Student: What surface does this antibody Fv cover on its target, cytochrome C554 from Alphaproteobacteria?

Tutor: A largely helical one, where nonpolar side chains lie beside a glutamine-rich stretch. All structures and changes in binding here are predictions, not measurements.

Student: The target sequence is: MKRVATAAAIAAVSIWAAGAASADPAAGREKAAMCQVCHGLDGIGKNPEVPHIAGESEIYLMAQLRAFRSGERQHQQMSIIAQSLSDEDIRDLADYYASIKFEVTVPDY

The starting Fv is: VH: EVKLEESGGGLVQPGGSLKLSCAASGFTSGVYLMSWVRQTPDKRLELVAATLSGFSNKYYPDSVKGRFTISRDRAKNTLYLQMSSLKSEDTAMYYCTRLDFDYEQLFYYWGQGTLVTVSA VL: DIVMTQSQKFMSTSVGDRVTVTCKASQNINNFLAWYQQKPGQSPKGLIYSASNRASGVPDRFIGSGSGTDFTLTISNVQSGDLAEYFCQQFYKRPYTFGAGTKLELK

Predicted complex (target, then binder):
Amino acid sequence: MKRVATAAAIAAVSIWAAGAASADPAAGREKAAMCQVCHGLDGIGKNPEVPHIAGESEIYLMAQLRAFRSGERQHQQMSIIAQSLSDEDIRDLADYYASIKFEVTVPDY
Amino acid sequence: EVKLEESGGGLVQPGGSLKLSCAASGFTSGVYLMSWVRQTPDKRLELVAATLSGFSNKYYPDSVKGRFTISRDRAKNTLYLQMSSLKSEDTAMYYCTRLDFDYEQLFYYWGQGTLVTVSA
Amino acid sequence: DIVMTQSQKFMSTSVGDRVTVTCKASQNINNFLAWYQQKPGQSPKGLIYSASNRASGVPDRFIGSGSGTDFTLTISNVQSGDLAEYFCQQFYKRPYTFGAGTKLELK
Repeated sequence: MKRVATAAAIAAVSIWAAGAASADPAAGREKAAMCQVCHGLDGIGKNPEVPHIAGESEIYLMAQLRAFRSGERQHQQMSIIAQSLSDEDIRDLADYYASIKFEVTVPDY
Repeated sequence: EVKLEESGGGLVQPGGSLKLSCAASGFTSGVYLMSWVRQTPDKRLELVAATLSGFSNKYYPDSVKGRFTISRDRAKNTLYLQMSSLKSEDTAMYYCTRLDFDYEQLFYYWGQGTLVTVSA
Repeated sequence: DIVMTQSQKFMSTSVGDRVTVTCKASQNINNFLAWYQQKPGQSPKGLIYSASNRASGVPDRFIGSGSGTDFTLTISNVQSGDLAEYFCQQFYKRPYTFGAGTKLELK
């Protein structure tokens, strides 16, 4: 009986851990394919009014997507798009874009 | 040439079911909202289902929530509207529509519609 | 739900006239508004997005304006082909509701 409880605990932990809401940059990358027209898959905005979001903090990206979804932050396109995103979608997208590494060159003035 | 073409409308009794189809062709990939908009005999327009490309969330207004289901077959470029528990107030012309977010912020593309009549 | 009110159901006009169709939102929707034209027997056609931007192929005699709660579609130099029904739609908050329509008729 004690040996079965140990095996069940391992299986329960595996099932429970498999169901955890851990973000996955690979899943985020697939979802980002729908965002790349404006934000790029590299997170570099495709026009002057679209921000670069490559390497932004995950917390900030999630907060902004939630703000668009709730109406606290408003934009013609992002407000409609964000209203269609689940919490999982927001985590995965934020994880992906936050994982992007970039380098900056500061101009000499 | 971009085109949306609805089918599957018809006459059905109250409590019945229908499945509408919308074949899409000529569209490029991107971020877009697909929807079903109905127009009742008094000409009033109502969005009754919507889905964002690449995402699983679906939207339904309270008037049809629990009775209508939107879905897509990406391989066939076809949008569906499964309607159940139909009521006389569901009688309308049903349009398939598309809003492209990298373009103009309105439903620019409309099919010709398919008529659904719910009558005893 | 955000109620979109088009107070005039019918408007009579003549070719060459200037006509103004109104649309009022029950709350602030900023400029998240579109206008559609529907001719008899046809599906709706997009005219104006973001309150004032003309959709592709729309003549410049169609002028959208307004923000907040009060919006107008002005048609200058009315043509016989402009005799149709005009609907506004808000994109501020789901459900994305429509006005009841304004039918423009020739005198």

How do we name the residues?

Tutor: H: and L: mark the binder's heavy and light chains, and target residues have no prefix. Numbering runs sequentially along each chain, not by an antibody scheme. Each trial mutates the baseline, the best design so far.

Student: The first trial pairs H:G30->W in CDR-H1 with H:S53->F in CDR-H2. Both old residues graze M34, and the glycine also brushes V37. What happens?

Tutor: The pair scores about level with the baseline and is not kept. H:W30 and H:V31 settle against V37, but H:V31 leaves I81, and H:F53 still only grazes M34. Gains and losses may cancel.

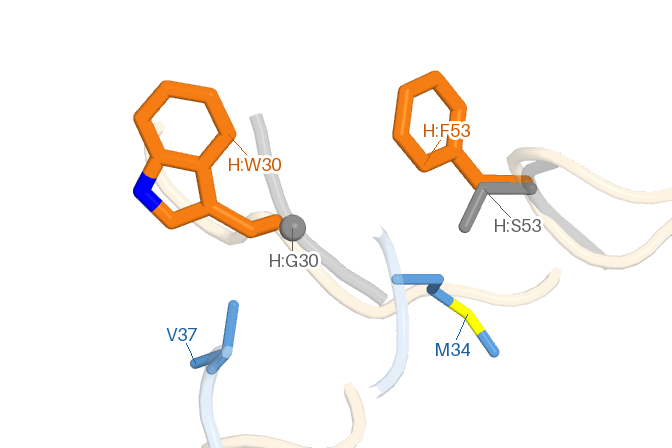
H:G30->W and H:S53->F near M34 and V37, with old side chains gray, new ones orange and target residues blue. Each close-up shows one of several predicted models, with close polar atoms joined by dashes; the text follows the consensus of the predictions, so the two can differ.

Student: In CDR-L3, L:Y96 rests against I80. What does L:Y96->F do?

Tutor: Predicted binding is about the same, so tyrosine stays. Phenylalanine keeps I80 and also meets Q83, suggesting that the hydroxyl contributes little.

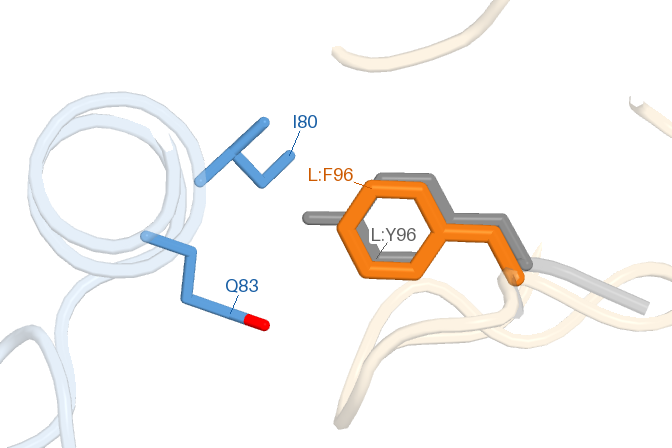
L:Y96->F beside I80 and Q83.

Student: In that loop, L:K93 just brushes Q83. How about L:K93->Y?

Tutor: It roughly ties with the baseline, which stands. Tyrosine lies against S70, G71 and Q83 and hydrogen-bonds to the S70 backbone. The contacts don't explain why this brings no gain.

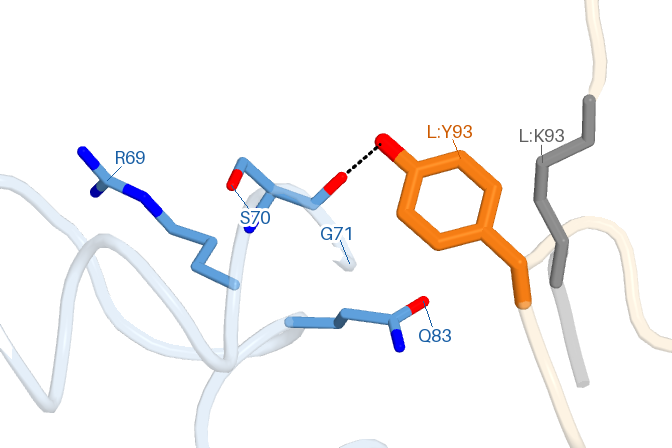
L:K93->Y with R69, S70, G71 and Q83.

Student: L:S50 in CDR-L2 hydrogen-bonds to Q76. And L:S50->N?

Tutor: It scores much the same, and serine remains. Asparagine touches Q76 without the bond, and H:N57 loses S86. The serine's bond appears replaceable.

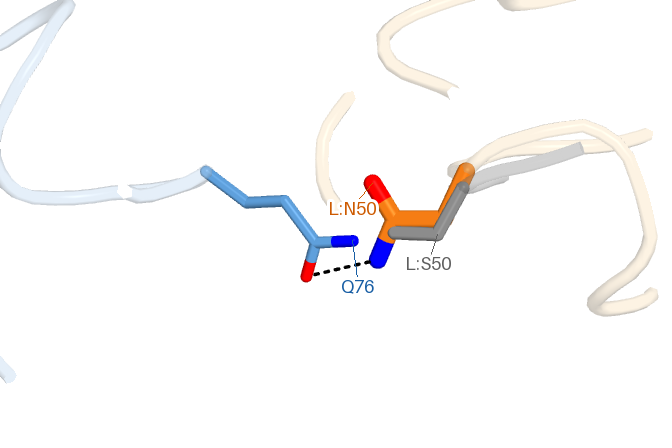
L:S50->N next to Q76.

Student: What about L:Y96->W, enlarging the ring that sits on I80?

Tutor: This design is predicted to bind more tightly and becomes the baseline. Tryptophan contacts I80 and Q83 and hydrogen-bonds to Q83. The L:F91 backbone also bonds to Q83, while L:Y92 loses its bond to Q74. Since phenylalanine reaches Q83 without benefit, the new hydrogen bonding, which an indole NH can support, is a likelier cause than contact alone.

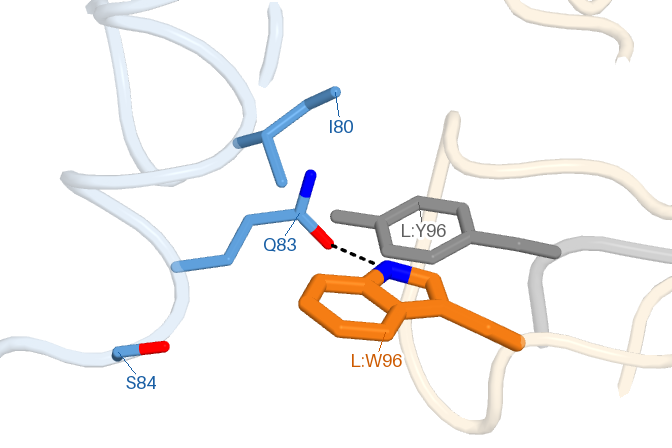
L:Y96->W with I80, Q83 and S84.

Student: L:F91, also in CDR-L3, touches I80 and has that backbone bond to Q83. What follows from L:F91->Y?

Tutor: It scores above the baseline and is carried forward. Tyrosine preserves those interactions while adding packing and a hydrogen bond with Q76. Probably the ring serves the nonpolar I80 as the hydroxyl finds a glutamine amide. In CDR-H3, H:L99 gains I80, and H:F101 and the H:D102 backbone engage Q77, although H:Q105 stops packing there.

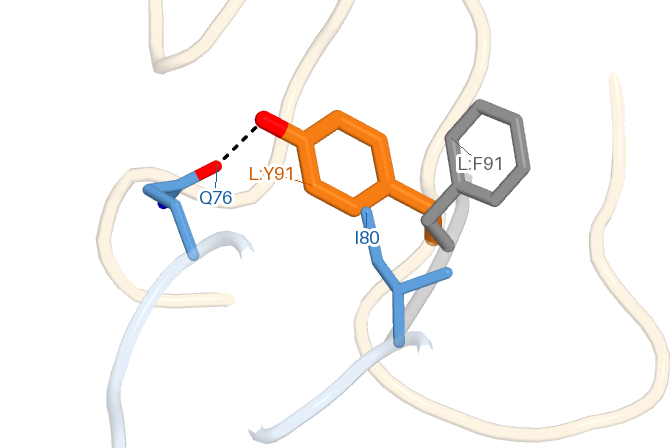
L:F91->Y beside Q76 and I80.

Student: So H:D102 bonds to Q77 through its backbone. Does H:D102->S matter?

Tutor: Hardly, by the score, so aspartate stays. The bond survives, as it needs no particular side chain. H:Y103 gains hydrogen bonds to E49, with no evident benefit.

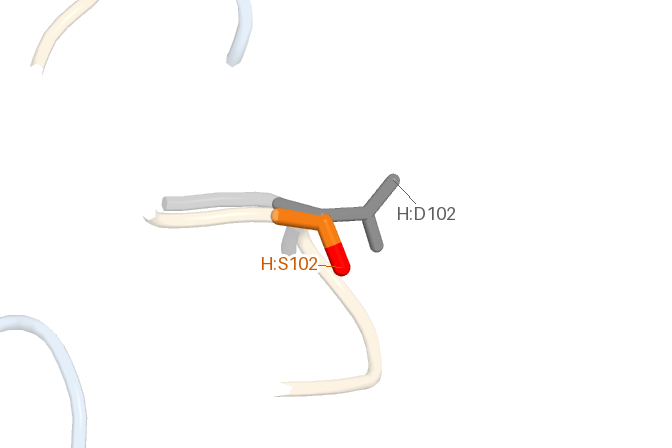
H:D102->S, with no target residue near enough to draw.

Student: H:F55 in CDR-H2 sits among K31, M34, L85, D89 and L93. How does H:F55->Y fare?

Tutor: It is a poorer predicted binder and is dropped. Tyrosine bonds to the K31 backbone and loses L93. The hydroxyl's extra length and polarity may suit this partly nonpolar hollow badly, costing more than the bond returns.

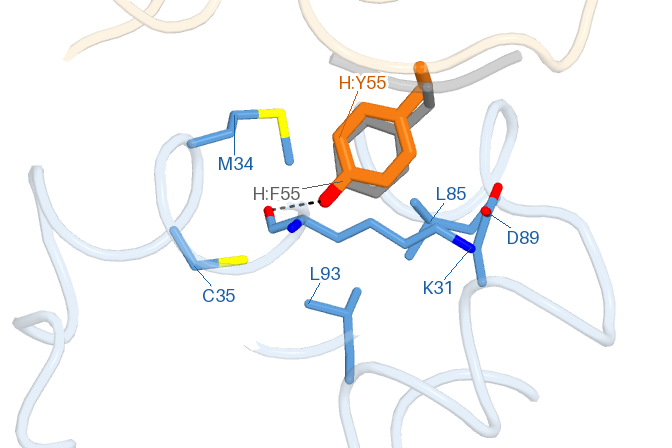
H:F55->Y among K31, M34, C35, L85, D89 and L93.

Student: Back at H:G30, which skims M34 and V37, what about H:G30->P?

Tutor: The prediction scarcely moves, and glycine stays. As in the trial with tryptophan here, the new residue meets V37 and H:V31 trades I81 for V37, apparently an even exchange.

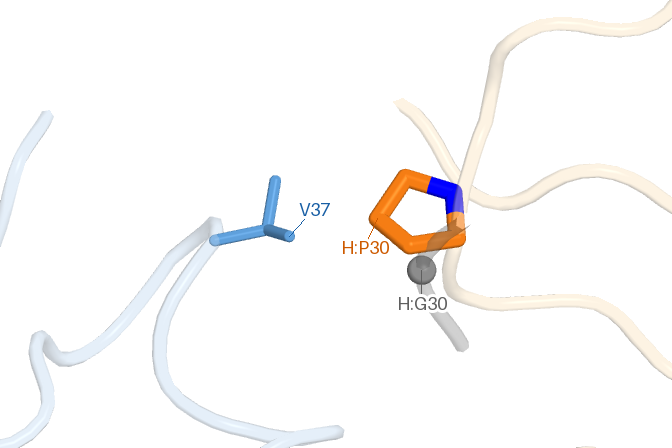
H:G30->P near V37.

Student: H:F55->M removes the ring lying against K31, M34, L85, D89 and L93. The result?

Tutor: It scores on a par with the baseline, which is retained. Methionine holds all those neighbors except L93, and H:L52 picks up M34. Losing L93 alone therefore seems not to explain the tyrosine result; a flexible nonpolar chain may simply fit more easily.

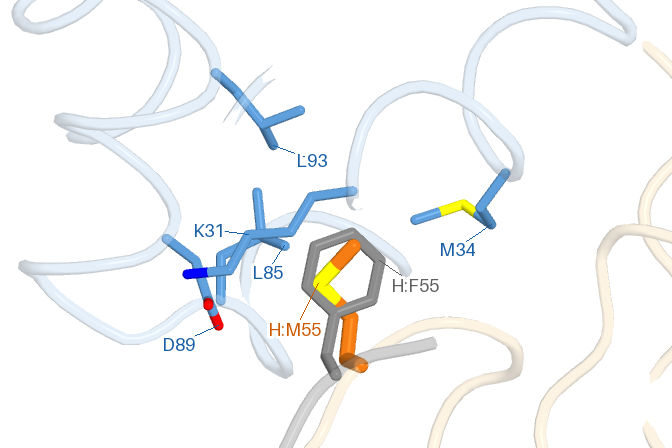
H:F55->M with K31, M34, L85, D89 and L93.

Student: In the baseline, L:R94 of CDR-L3 leans on Q83 and hydrogen-bonds to S84. What does L:R94->Q give?

Tutor: A design predicted to bind more weakly, so arginine stays. Glutamine still touches Q83 and bonds to it through its own backbone, but the S84 bond is gone. Arginine's reach, or perhaps its charge, seems to matter.

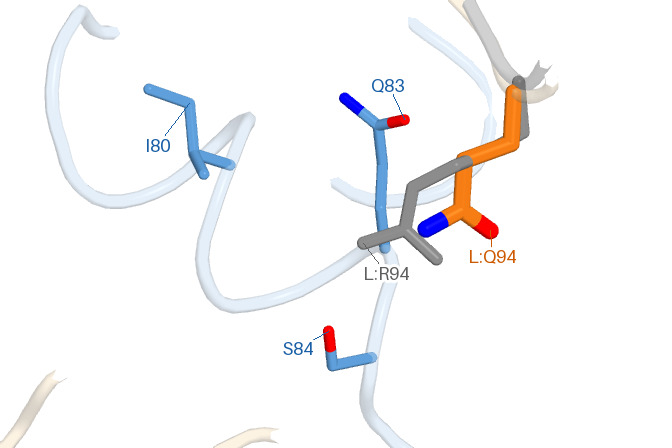
L:R94->Q near I80, Q83 and S84.

Student: And H:F55->W, where phenylalanine contacts K31, M34, L85, D89 and L93?

Tutor: That scores below the baseline and is discarded. Tryptophan makes no lasting contact with the target, probably because its double ring is too large for the hollow.

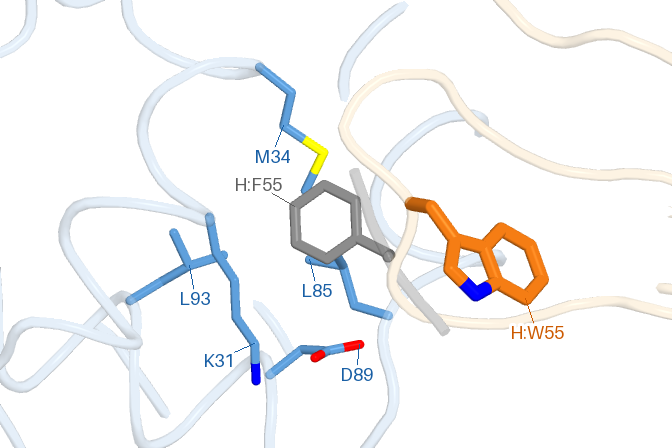
H:F55->W with K31, M34, L85, D89 and L93.

Student: Next, H:S53->M comes with L:Y92->L in CDR-L3. The serine grazes M34, and the tyrosine only skims G71, Q74 and Q83. How do they do?

Tutor: The pair is superior by the score, and both enter the baseline. H:M53 still only grazes M34. L:L92 nestles against Q74 and its backbone bonds to Q83, while L:R94 gains backbone-mediated bonds with Q83 and L:W96 stops packing there. Leucine may let the loop seat better, but neither mutation is tested alone, so neither can take the credit.

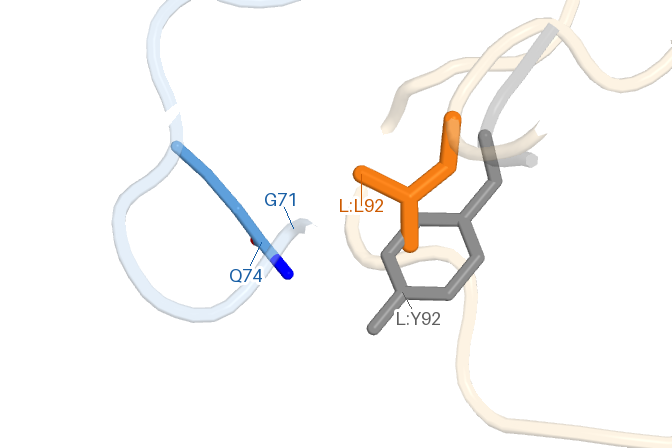
L:Y92->L beside G71 and Q74.

Student: With L:L92 against Q74 and its backbone bonded to Q83, what does L:L92->E do?

Tutor: It is inferior by the score, so leucine remains. Glutamate hydrogen-bonds to Q74, but the packing disappears, as do the bonds from its backbone and that of L:R94 to Q83. A charged side chain here may unsettle the loop.

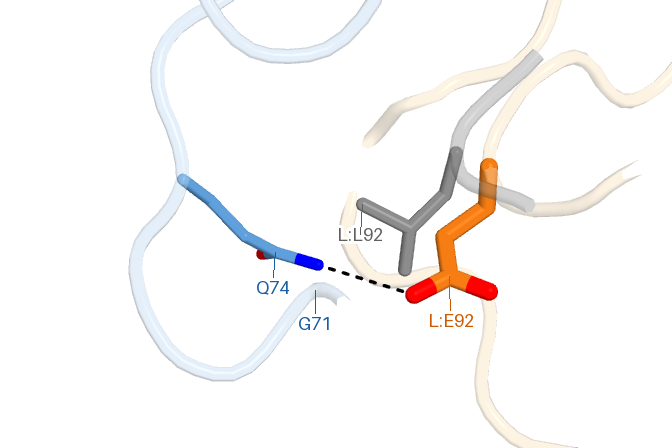
L:L92->E beside G71 and Q74.

Student: L:Y91 touches Q76 and I80 and bonds to Q76 and Q83. What about L:Y91->V?

Tutor: Valine makes a poorer predicted binder and is not kept. It retains I80 and the backbone bond to Q83 but loses Q76, presumably being too short. Heavy-chain contacts with M34, I80 and I81 also drop away, so tyrosine may help position both chains.

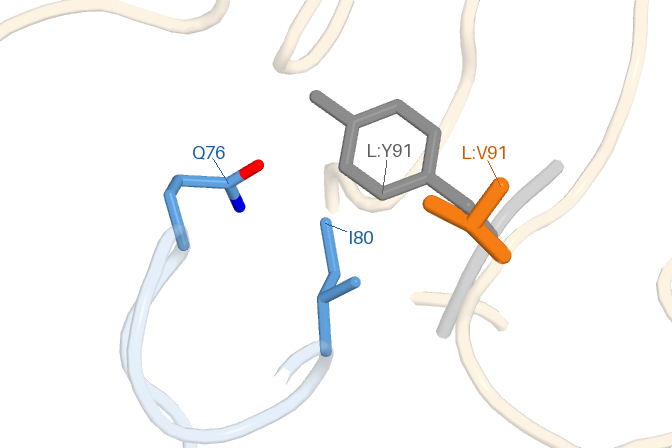
L:Y91->V with Q76 and I80.

Student: H:Y32 in CDR-H1 has no consistent target contact. What happens with H:Y32->Q?

Tutor: Predicted binding is essentially unchanged, and the baseline stands. Glutamine doesn't engage the target either. H:Q105 loses a backbone bond to Q77, and H:L106 leaves Q77 and I80; why this costs nothing apparent is unclear.

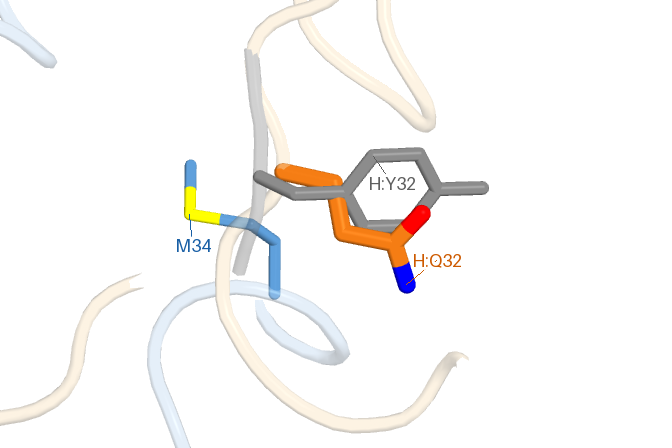
H:Y32->Q shown with M34.

Student: In CDR-H3, H:F101 lies across Q77, I80 and I81. How does H:F101->I turn out?

Tutor: It is predicted to bind more tightly and becomes the baseline. Isoleucine touches the same residues, while H:L106 loses Q77. A smaller, branched chain might mesh better with the target's isoleucines, though the contacts alone don't explain the gain.

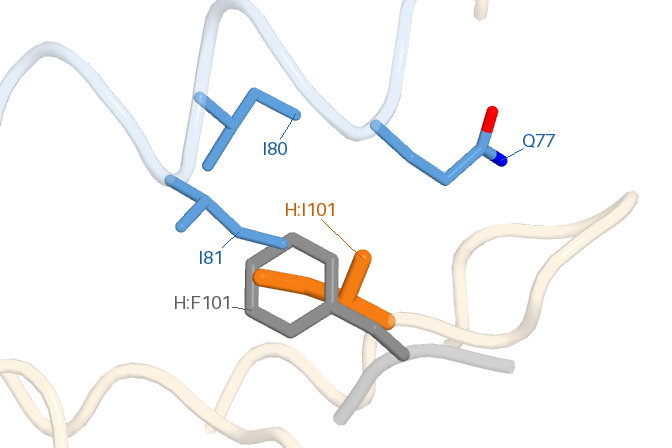
H:F101->I against Q77, I80 and I81.

Student: Which design is best overall?

Tutor: This baseline, which scores far above the start. It carries H:S53->M, H:F101->I, L:F91->Y, L:Y92->L and L:Y96->W, and its interface is predicted with confidence.

Its sequence is: VH: EVKLEESGGGLVQPGGSLKLSCAASGFTSGVYLMSWVRQTPDKRLELVAATLMGFSNKYYPDSVKGRFTISRDRAKNTLYLQMSSLKSEDTAMYYCTRLDIDYEQLFYYWGQGTLVTVSA VL: DIVMTQSQKFMSTSVGDRVTVTCKASQNINNFLAWYQQKPGQSPKGLIYSASNRASGVPDRFIGSGSGTDFTLTISNVQSGDLAEYFCQQYLKRPWTFGAGTKLELK

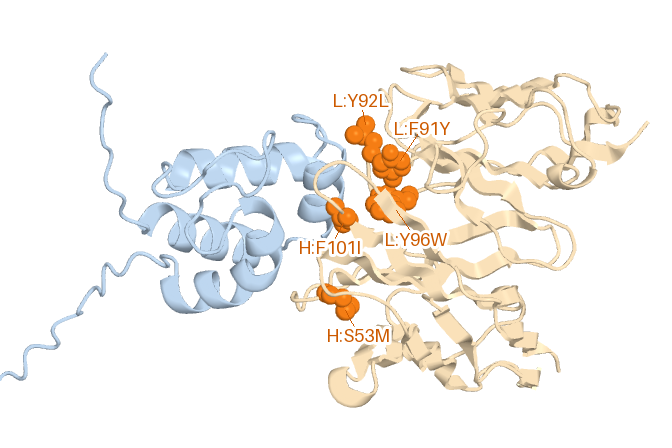
The final complex, with the target pale blue, the binder pale orange and side chains that differ from the start as orange spheres.

Student: What does this target want from a binder?

Tutor: The predictions favor nonpolar cover over I80 and I81, bordered by hydrogen bonds to the glutamines. That means isoleucine at H:101, and rings that both touch I80 and bond to a neighbor: tyrosine at L:91 for Q76, tryptophan at L:96 for Q83. They also favor arginine at L:94 reaching S84, and leucine at L:92 against Q74, in a design that also has H:M53. At H:55, the hollow by M34 and L85 accepts phenylalanine or methionine.

They disfavor tyrosine or tryptophan at H:55, valine at L:91, glutamate at L:92 and glutamine at L:94. Extra contacts around V37, E49 or S70 bring no clear predicted gain, and a new hydrogen bond seems most useful when the residue making it keeps its existing packing.